The target is an SseB protein N-terminal domain-containing protein, or possibly one domain of it.

Target sequence: MTETPETNHPEWCVPPLCDAEVPALPALGGAHRGEPRRLVLALSDGDAMLVVAQLQQPAGEASPQLAVQVAGGRLVLVPVDQVQMMVDHLAPLLGLTLTAAA

Starting minibinder sequence: SKKEVYELLIKVKKILKKAYKKVKSKKQKKIYEEAVLAFASFRDRITFEPSLNDKKIAIAVSEFMRRFGSLIYRLYKEIEKQN

Co-folded model of the target and the binder:
Amino acid sequence: MTETPETNHPEWCVPPLCDAEVPALPALGGAHRGEPRRLVLALSDGDAMLVVAQLQQPAGEASPQLAVQVAGGRLVLVPVDQVQMMVDHLAPLLGLTLTAAA
Amino acid sequence: SKKEVYELLIKVKKILKKAYKKVKSKKQKKIYEEAVLAFASFRDRITFEPSLNDKKIAIAVSEFMRRFGSLIYRLYKEIEKQN
């Protein structure tokens, strides 16, 4: 009766990338990490820009954040509720209407 | 390959978790923490490096394995000194 597995990983967590269960320095606290998404954007001037995004969630925190790197620059960490707010405000600029899932 | 890198990361995490159970002194803890940093740095490089290809991945793996292996060897030598 004591063999119930404990599942602390979000569905999006990729075990090889996750270090939430690895003891770490306080400054390097472990986090759940998802599969990175790599996007190559074609800019209006003909240049290409690489964007890499990955969901991360520090162990013990309730909400994930999105790690984003643009063109090999600084890694930026944005809480997903802030990312959602950005999407909500940008979509109308493109004539898109956000709809709640049914 | 990506599969081989992911398998390596899983093995390294198992080594770190096992080694942590044997860490007791401050010196041992510092070496262990350096090994964790090496792992995290390697994983982040594989995740975010803009121009990775098979050759660059192989070089990064080789450099990581040498550094991580040296750190783990030093850790266990230090643990042996306490016994």
């Amino acid at each position: 009766m004591t063999e119930t597995p404990e599942t602390n990983h979000p569905e999006w967590c990729v075990p090889p990338l996750c270090d939430a269960e690895v003891p770490a320095l306080p400054a390097l606290g472990g986090a759940h990490r998802g599969e990175p998404r790599r996007l190559v954007l074609a800019l209006s001037d003909g240049d290409a820009m690489l964007v890499v995004a990955q969901l991360q969630q520090p162990a013990g925190e309730a909400s994930p954040q999105l790690a984003v790197q643009v063109a090999g620059g600084r890694l930026v960490l944005v809480p997903v509720d802030q990312v959602q707010m950005m999407v909500d405000h940008l979509a109308p600029l493109l004539g898109l209407t956000l709809t709640a899932a049914a | 390959s990506k599969k081989e890198v992911y398998e390596l990361l899983i093995k390294v995490k198992k080594i770190l978790k096992k080694a942590y159970k044997k860490v007791k002194s401050k010196k041992q803890k510092k070496i262990y923490e350096e090994a964790v940093l090496a792992f995290a740095s390697f994983r982040d490089r594989i995740t975010f490096e803009p121009s990775l290809n098979d050759k660059k991945i192989a070089i990064a793996v080789s450099e990581f394995m040498r550094r991580f292996g040296s750190l783990i060897y030093r850790l266990y030598k230090e643990i042996e000194k306490q016994n």

All structures and binding outcomes here are computed predictions, and none has been measured in an experiment.

## Step 1: Lys13→Arg/Glu33→Asp

Lys13→Arg/Glu33→Asp seems to hurt predicted binding, so the starting design remains the running best.

Both substitutions keep their charge and their partners. On the binder's first helix, Arg13 hydrogen-bonds to the backbone of target Pro15 and Cys18 and lies against Val22, as lysine does. On the second helix, Asp33 still meets target Leu25. Binder Arg43 loses its hydrogen bond to the backbone of target Leu17, but the contacts otherwise offer little explanation.

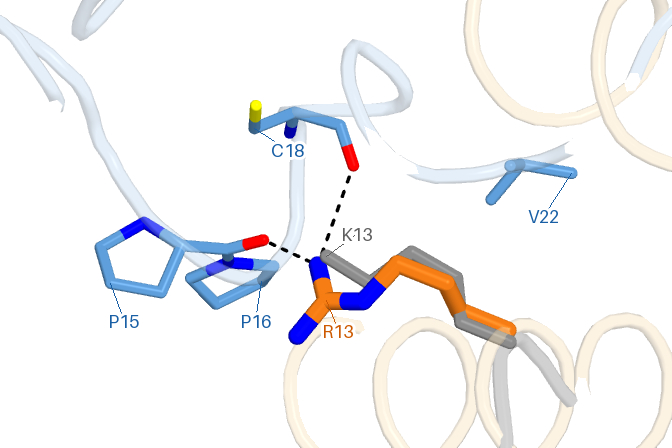
Lys13→Arg beside target Pro15, Cys18 and Val22, with the old side chain in gray, the new one in orange and target residues in blue. These views use one predicted model apiece and draw its polar contacts as dashes; the text follows the consensus of the predictions, so the two can differ.

## Step 2: Arg43→Phe/Phe48→Val

In a word, the prediction for Arg43→Phe/Phe48→Val is worse, and by a wide margin.

The variant cannot be placed reliably on the target, so only the old contacts offer clues. Binder Arg43, on the second helix, forms a salt bridge with target Asp19, hydrogen-bonds to the Leu17 backbone and rests against Leu17 and Arg33. Phenylalanine can make neither polar bond. Binder Phe48 covers target Val52, Gln69 and Leu75, a patch that valine may be too small to span. Either change could be responsible.

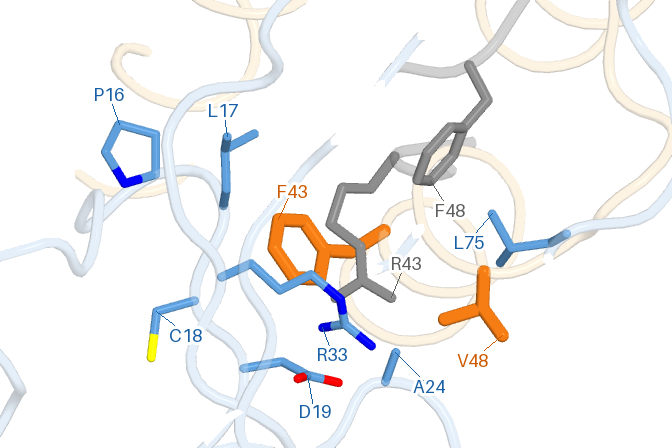
Arg43→Phe/Phe48→Val, with target residues including Leu17, Asp19, Arg33 and Leu75.

## Step 3: Tyr6→Leu/Thr47→Leu

Of the running best and the Tyr6→Leu/Thr47→Leu variant, the better predicted binder is the running best, by far.

Binder Tyr6, on the first helix, lies across target Pro16 and Leu17 and hydrogen-bonds to Glu35. Leucine, shorter and without a hydroxyl, keeps only Pro16. On the second helix, Leu47 retains threonine's contact with target Pro36 and its backbone hydrogen bond to Arg38, and adds Leu17. Binder Phe48 also gains target Gln54. Losing the tyrosine may outweigh these additions, though a poor fit of Leu47 is also possible.

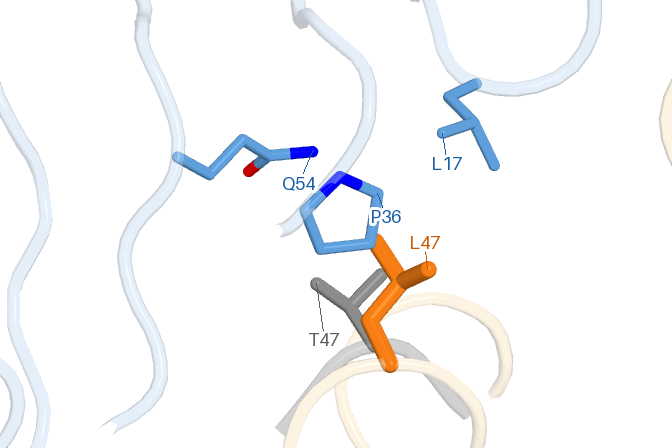
Thr47→Leu with target Leu17, Pro36 and Gln54.

## Step 4: Tyr20→Leu/Arg43→Trp

With Tyr20→Leu/Arg43→Trp in place, predicted binding is much weaker than for the running best.

No dependable bound arrangement emerges. In the running best, binder Tyr20 on the first helix rests against target Pro23, a favorable pairing of rings that leucine cannot reproduce. Tryptophan at binder position 43 adds bulk and removes the charge that pairs with target Asp19. Both are plausible costs.

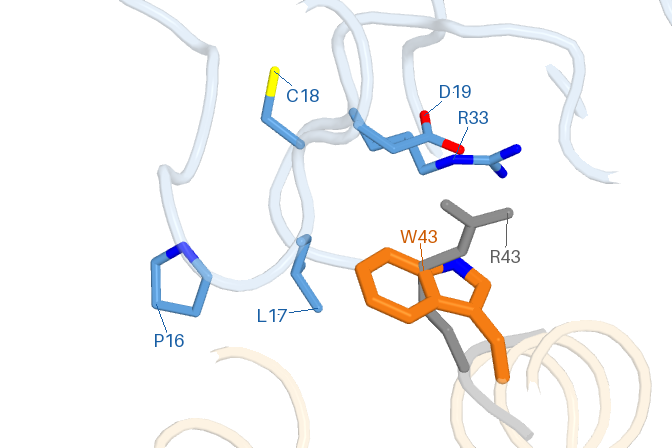
Arg43→Trp with target Leu17, Asp19 and Arg33.

## Step 5: Leu16→Ile/Glu49→Leu

It would seem that Leu16→Ile/Glu49→Leu leaves predicted affinity about where it was, and the pair is not kept.

Binder Ile16, on the first helix, only grazes target Val22, which leucine contacts more fully. Binder position 49, in the loop after the second helix, hydrogen-bonds to target Arg38 through its backbone. That bond survives the change to leucine, which probably explains why so different a side chain is tolerated.

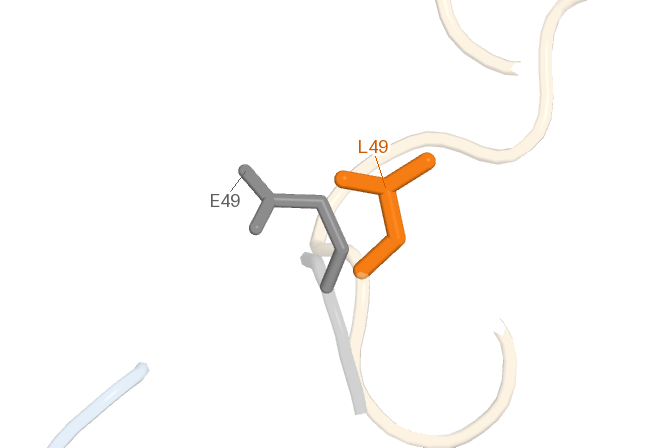
Glu49→Leu, with no target residue near enough to be drawn.

## Step 6: Lys2→Arg/Tyr6→Glu

The predicted outcome for Lys2→Arg/Tyr6→Glu, compared with the running best, is a loss.

Near the start of the first helix, binder Arg2 preserves lysine's salt bridge with target Glu35. Binder Glu6 still touches target Pro16 but gives up Leu17 and the hydrogen bond to Glu35, and it brings a negative charge near that acidic residue. New contacts from binder Phe39 to target Asp19 and binder Pro50 to target Leu50 apparently do not compensate.

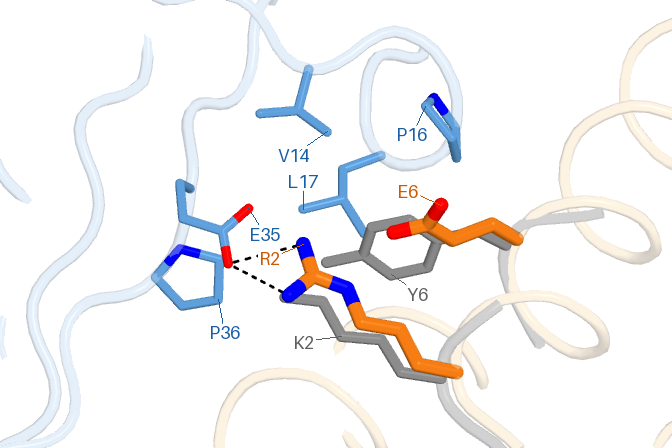
Lys2→Arg/Tyr6→Glu with target Pro16, Leu17 and Glu35.

## Step 7: Tyr6→Val/Phe48→Leu

Tyr6→Val/Phe48→Leu seems to hurt predicted binding badly.

Binder Val6 reaches only target Pro16. Binder Leu48 holds on to target Val52 and Leu75 but loses Gln69, while binder Pro50 picks up target Leu50. Both substitutions trade an aromatic ring for something smaller, and their costs cannot be separated. Still, leucine, glutamate and valine at position 6 all lose the same partners, suggesting that tyrosine's reach and hydroxyl matter.

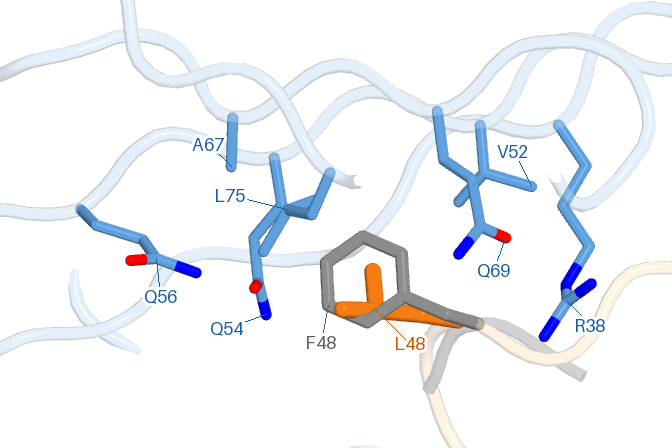
Phe48→Leu with target residues including Val52, Gln69 and Leu75.

## Step 8: Tyr32→Trp/Phe39→Ile

The one-word forecast for Tyr32→Trp/Phe39→Ile is neutral, so the running best stands.

Both positions are on the binder's second helix. Trp32 gives up tyrosine's hydrogen bond to the backbone of target Pro23, but its larger ring covers Val22 as well as Pro23. Ile39 loses phenylalanine's faint contact with target Asp19. Binder Leu16 also lets go of target Val22, and binder Arg43 of the target Leu17 backbone. The added ring surface may offset these losses, and that Arg43 hydrogen bond does not look essential by itself.

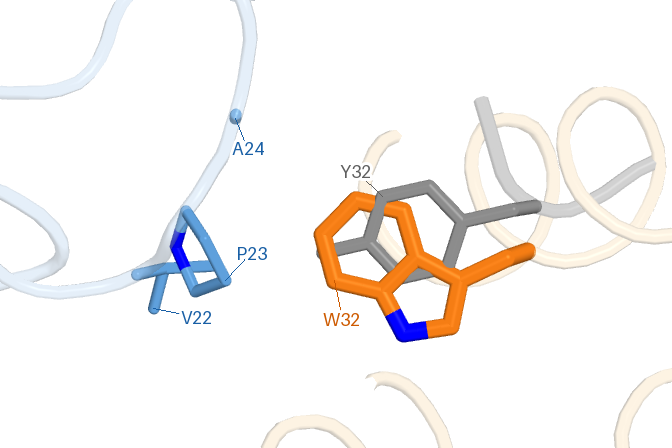
Tyr32→Trp with target Val22, Pro23 and Ala24.

## Step 9: Lys13→Tyr/Thr47→Gln

Between the running best and the Lys13→Tyr/Thr47→Gln variant, the prediction strongly favors the running best.

The variant's position on the target is too uncertain to read contacts from. Binder Lys13 has a flexible chain whose amine reaches the backbone of target Pro15 and Cys18, something a rigid tyrosine is unlikely to mimic. Gln47 puts a longer polar side chain beside the nonpolar target Pro36. Either could disturb the fit.

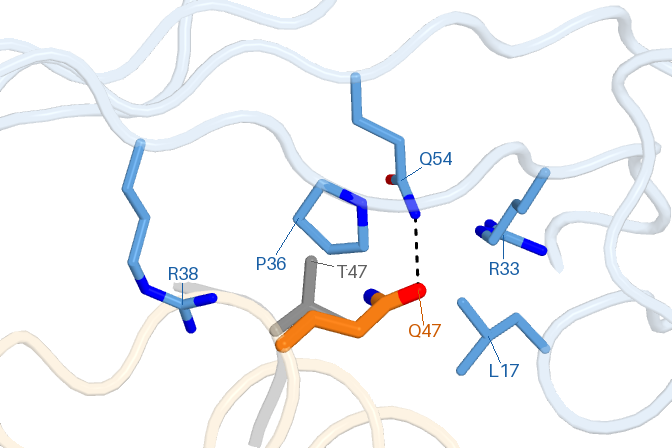
Thr47→Gln with target Leu17, Pro36 and Arg38.

## Step 10: Ile10→Leu/Thr47→Val

With Ile10→Leu/Thr47→Val in place, predicted binding is stronger, and this variant becomes the running best.

On the first helix, binder Leu10 contacts target Pro15 in addition to Pro16. Binder Val47 replaces threonine's hydroxyl with a methyl group, keeping target Pro36 and the backbone bond to Arg38 while adding Leu17. Both extend nonpolar contact with little change in size, and either may supply the gain. Leu47 also reaches target Leu17 in step 3, so that contact alone guarantees nothing.

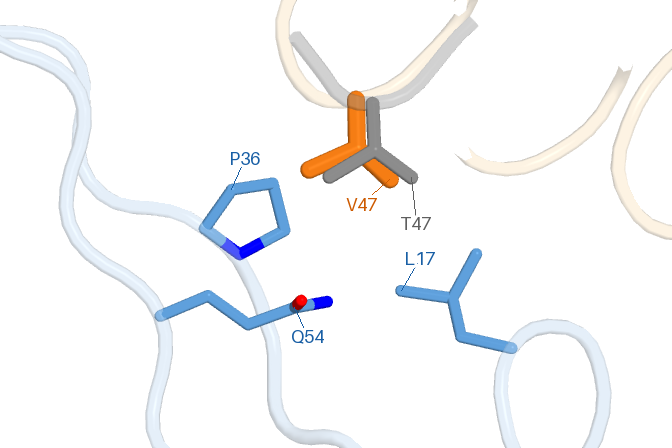
Thr47→Val with target Leu17, Pro36 and Gln54.

## Step 11: Arg43→Leu/Ile46→Val

It would seem that Arg43→Leu/Ile46→Val leaves predicted affinity far lower.

Binder Leu43 sits against target Leu17, Asp19 and Arg33, but without the salt bridge or backbone hydrogen bond. It also removes the like-charge pairing with Arg33, yet any relief appears insufficient. Further along the second helix, Val46 loses isoleucine's marginal contact with target Arg38, while binder Val47 gains target Gln54. The missing arginine chemistry is the likelier cause, though it is not tested alone.

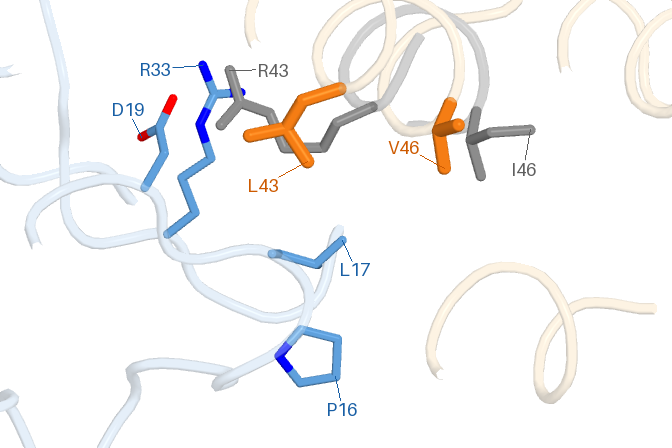
Arg43→Leu/Ile46→Val with target Pro16, Leu17, Asp19 and Arg33.

## Step 12: Leu16→Lys/Lys21→Arg

Against the running best, Leu16→Lys/Lys21→Arg comes out as a predicted loss.

Binder Lys16 puts a charge beside the nonpolar target Val22 and hardly reaches it. Position 21, also on the first helix, has no lasting target contact with either side chain. Binder Lys17 loses its salt bridge with target Glu21, and binder Arg43 its bond to the target Leu17 backbone. Since a light touch from Ile16 is tolerated in step 5, the new charge or these indirect losses may matter more than the reduced packing.

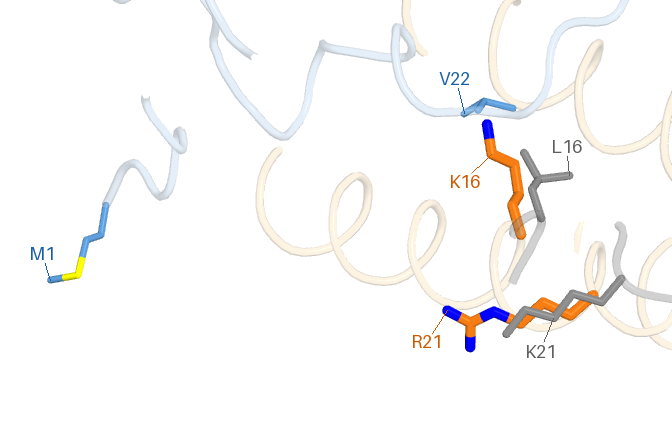
Leu16→Lys/Lys21→Arg with target Met1 and Val22.

## Step 13: Glu33→Leu/Arg43→Leu

Glu33→Leu/Arg43→Leu appears to do great harm to predicted binding.

Binder Leu33 meets target Leu28 in place of Leu25, and binder Lys13 gains a contact with target Glu21. Binder Leu43 touches target Leu17 and Asp19 but again makes no polar bonds. Every variant lacking Arg43 fares much worse, whatever the accompanying substitution, which suggests that target Asp19 needs a charged partner here.

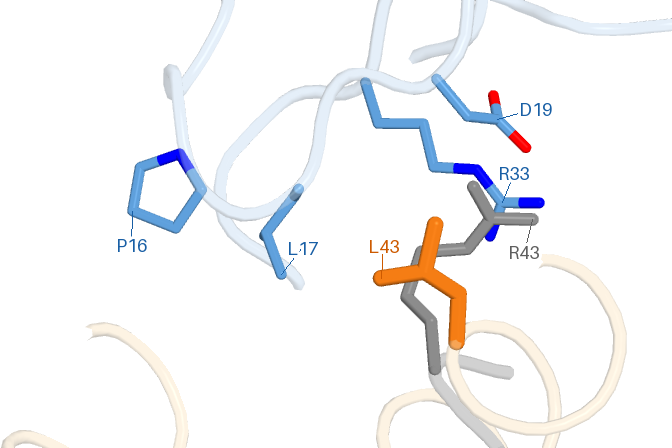
Arg43→Leu with target Pro16, Leu17, Asp19 and Arg33.

## Step 14: Lys21→Leu/Leu52→Ile

Summed up in a word, the prediction for Lys21→Leu/Leu52→Ile is neutral, and neither substitution is carried forward.

Binder position 21 still makes no consistent contact with the target. In the loop, binder Ile52 brushes target Arg38 just as leucine does. Both positions seem too peripheral for these changes to count.

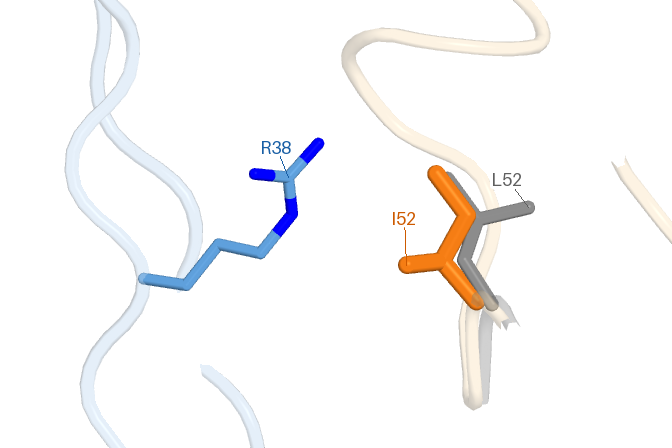
Leu52→Ile with target Arg38.

## Step 15: Phe39→Trp/Ile46→Met

Of the running best and the Phe39→Trp/Ile46→Met variant, the better predicted binder is the variant, which now becomes the running best.

Binder Phe39 only skims target Pro16 and Asp19, whereas the larger tryptophan settles against Asp19 and Val22. Binder Met46 remains as marginal to target Arg38 as isoleucine. The contacts point toward tryptophan filling spare room along the target loop, although a contribution from methionine cannot be excluded.

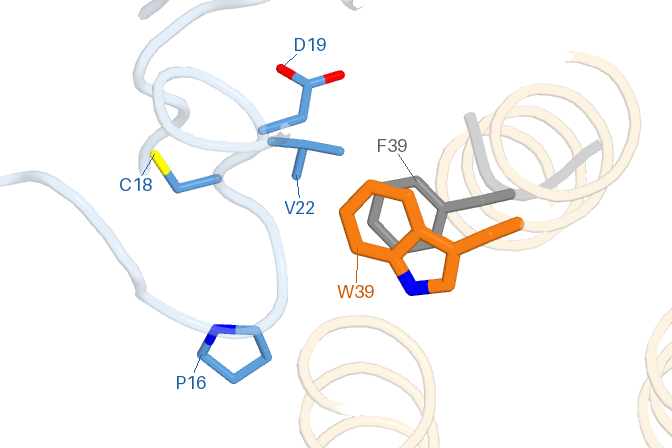
Phe39→Trp with target Pro16, Cys18, Asp19 and Val22.

## Step 16: Ala40→Lys/Phe48→Trp

With Ala40→Lys/Phe48→Trp in place, predicted binding is about the same as for the running best, which is retained.

On the second helix, binder Ala40 has no regular partner, while Lys40 forms a salt bridge with target Asp19 and hydrogen-bonds to the backbone of Leu28 and Gly29. Binder Trp48 keeps target Val52, Gln69 and Leu75 and adds Gln54 and Ala67. These additions do not explain the flat result. The cost of immobilizing lysine and stripping water from polar groups may cancel their benefit.

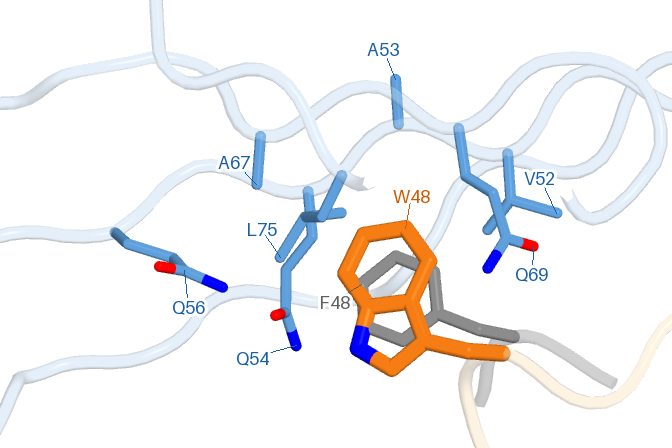
Phe48→Trp with target Val52, Gln54, Ala67, Gln69 and Leu75.

## The overall best

The design from step 15 is the overall best, carrying Ile10→Leu/Phe39→Trp/Ile46→Met/Thr47→Val. It is predicted to bind better than the starting design, with a confidently modelled interface.

Final sequence: SKKEVYELLLKVKKILKKAYKKVKSKKQKKIYEEAVLAWASFRDRMVFEPSLNDKKIAIAVSEFMRRFGSLIYRLYKEIEKQN

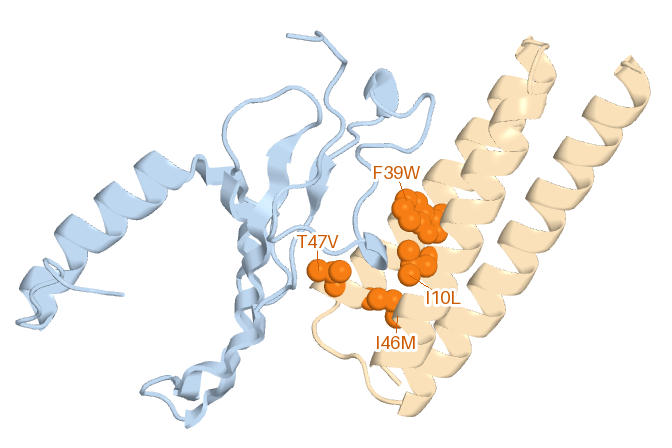
The whole final complex, with the target in pale blue, the binder in pale orange and the side chains that differ from the start as orange spheres.

## What this target wants from a binder

The predictions favor close nonpolar coverage of the target from Pro15 to Pro23, secured by well-placed polar bonds. On the binder's first helix, that means tyrosine at 6 to span target Pro16, Leu17 and Glu35, leucine at 10 against the prolines, and lysine at 13 to bond with the target backbone. Binder Lys2 and Lys17 pair with target Glu35 and Glu21, while the rings of binder Tyr20 and Tyr32 meet target Pro23.

On the second helix, the favored residues are tryptophan at 39 against target Asp19 and Val22, arginine at 43 for the Asp19 salt bridge, a compact valine at 47 by Leu17 and Pro36, and a large aromatic at 48 over Val52, Gln69 and Leu75. Binder positions 47 and 49 hold target Arg38 through their backbones, and the side chains at 21, 49 and 52 appear more forgiving.

Because all substitutions come in pairs, individual preferences remain inferences. The predictions argue most consistently against replacing binder Arg43 with a hydrophobic residue or Tyr6 with a smaller one. They also discourage shrinking Phe48, replacing Lys13, lengthening the side chain at 47 or putting a charge at 16.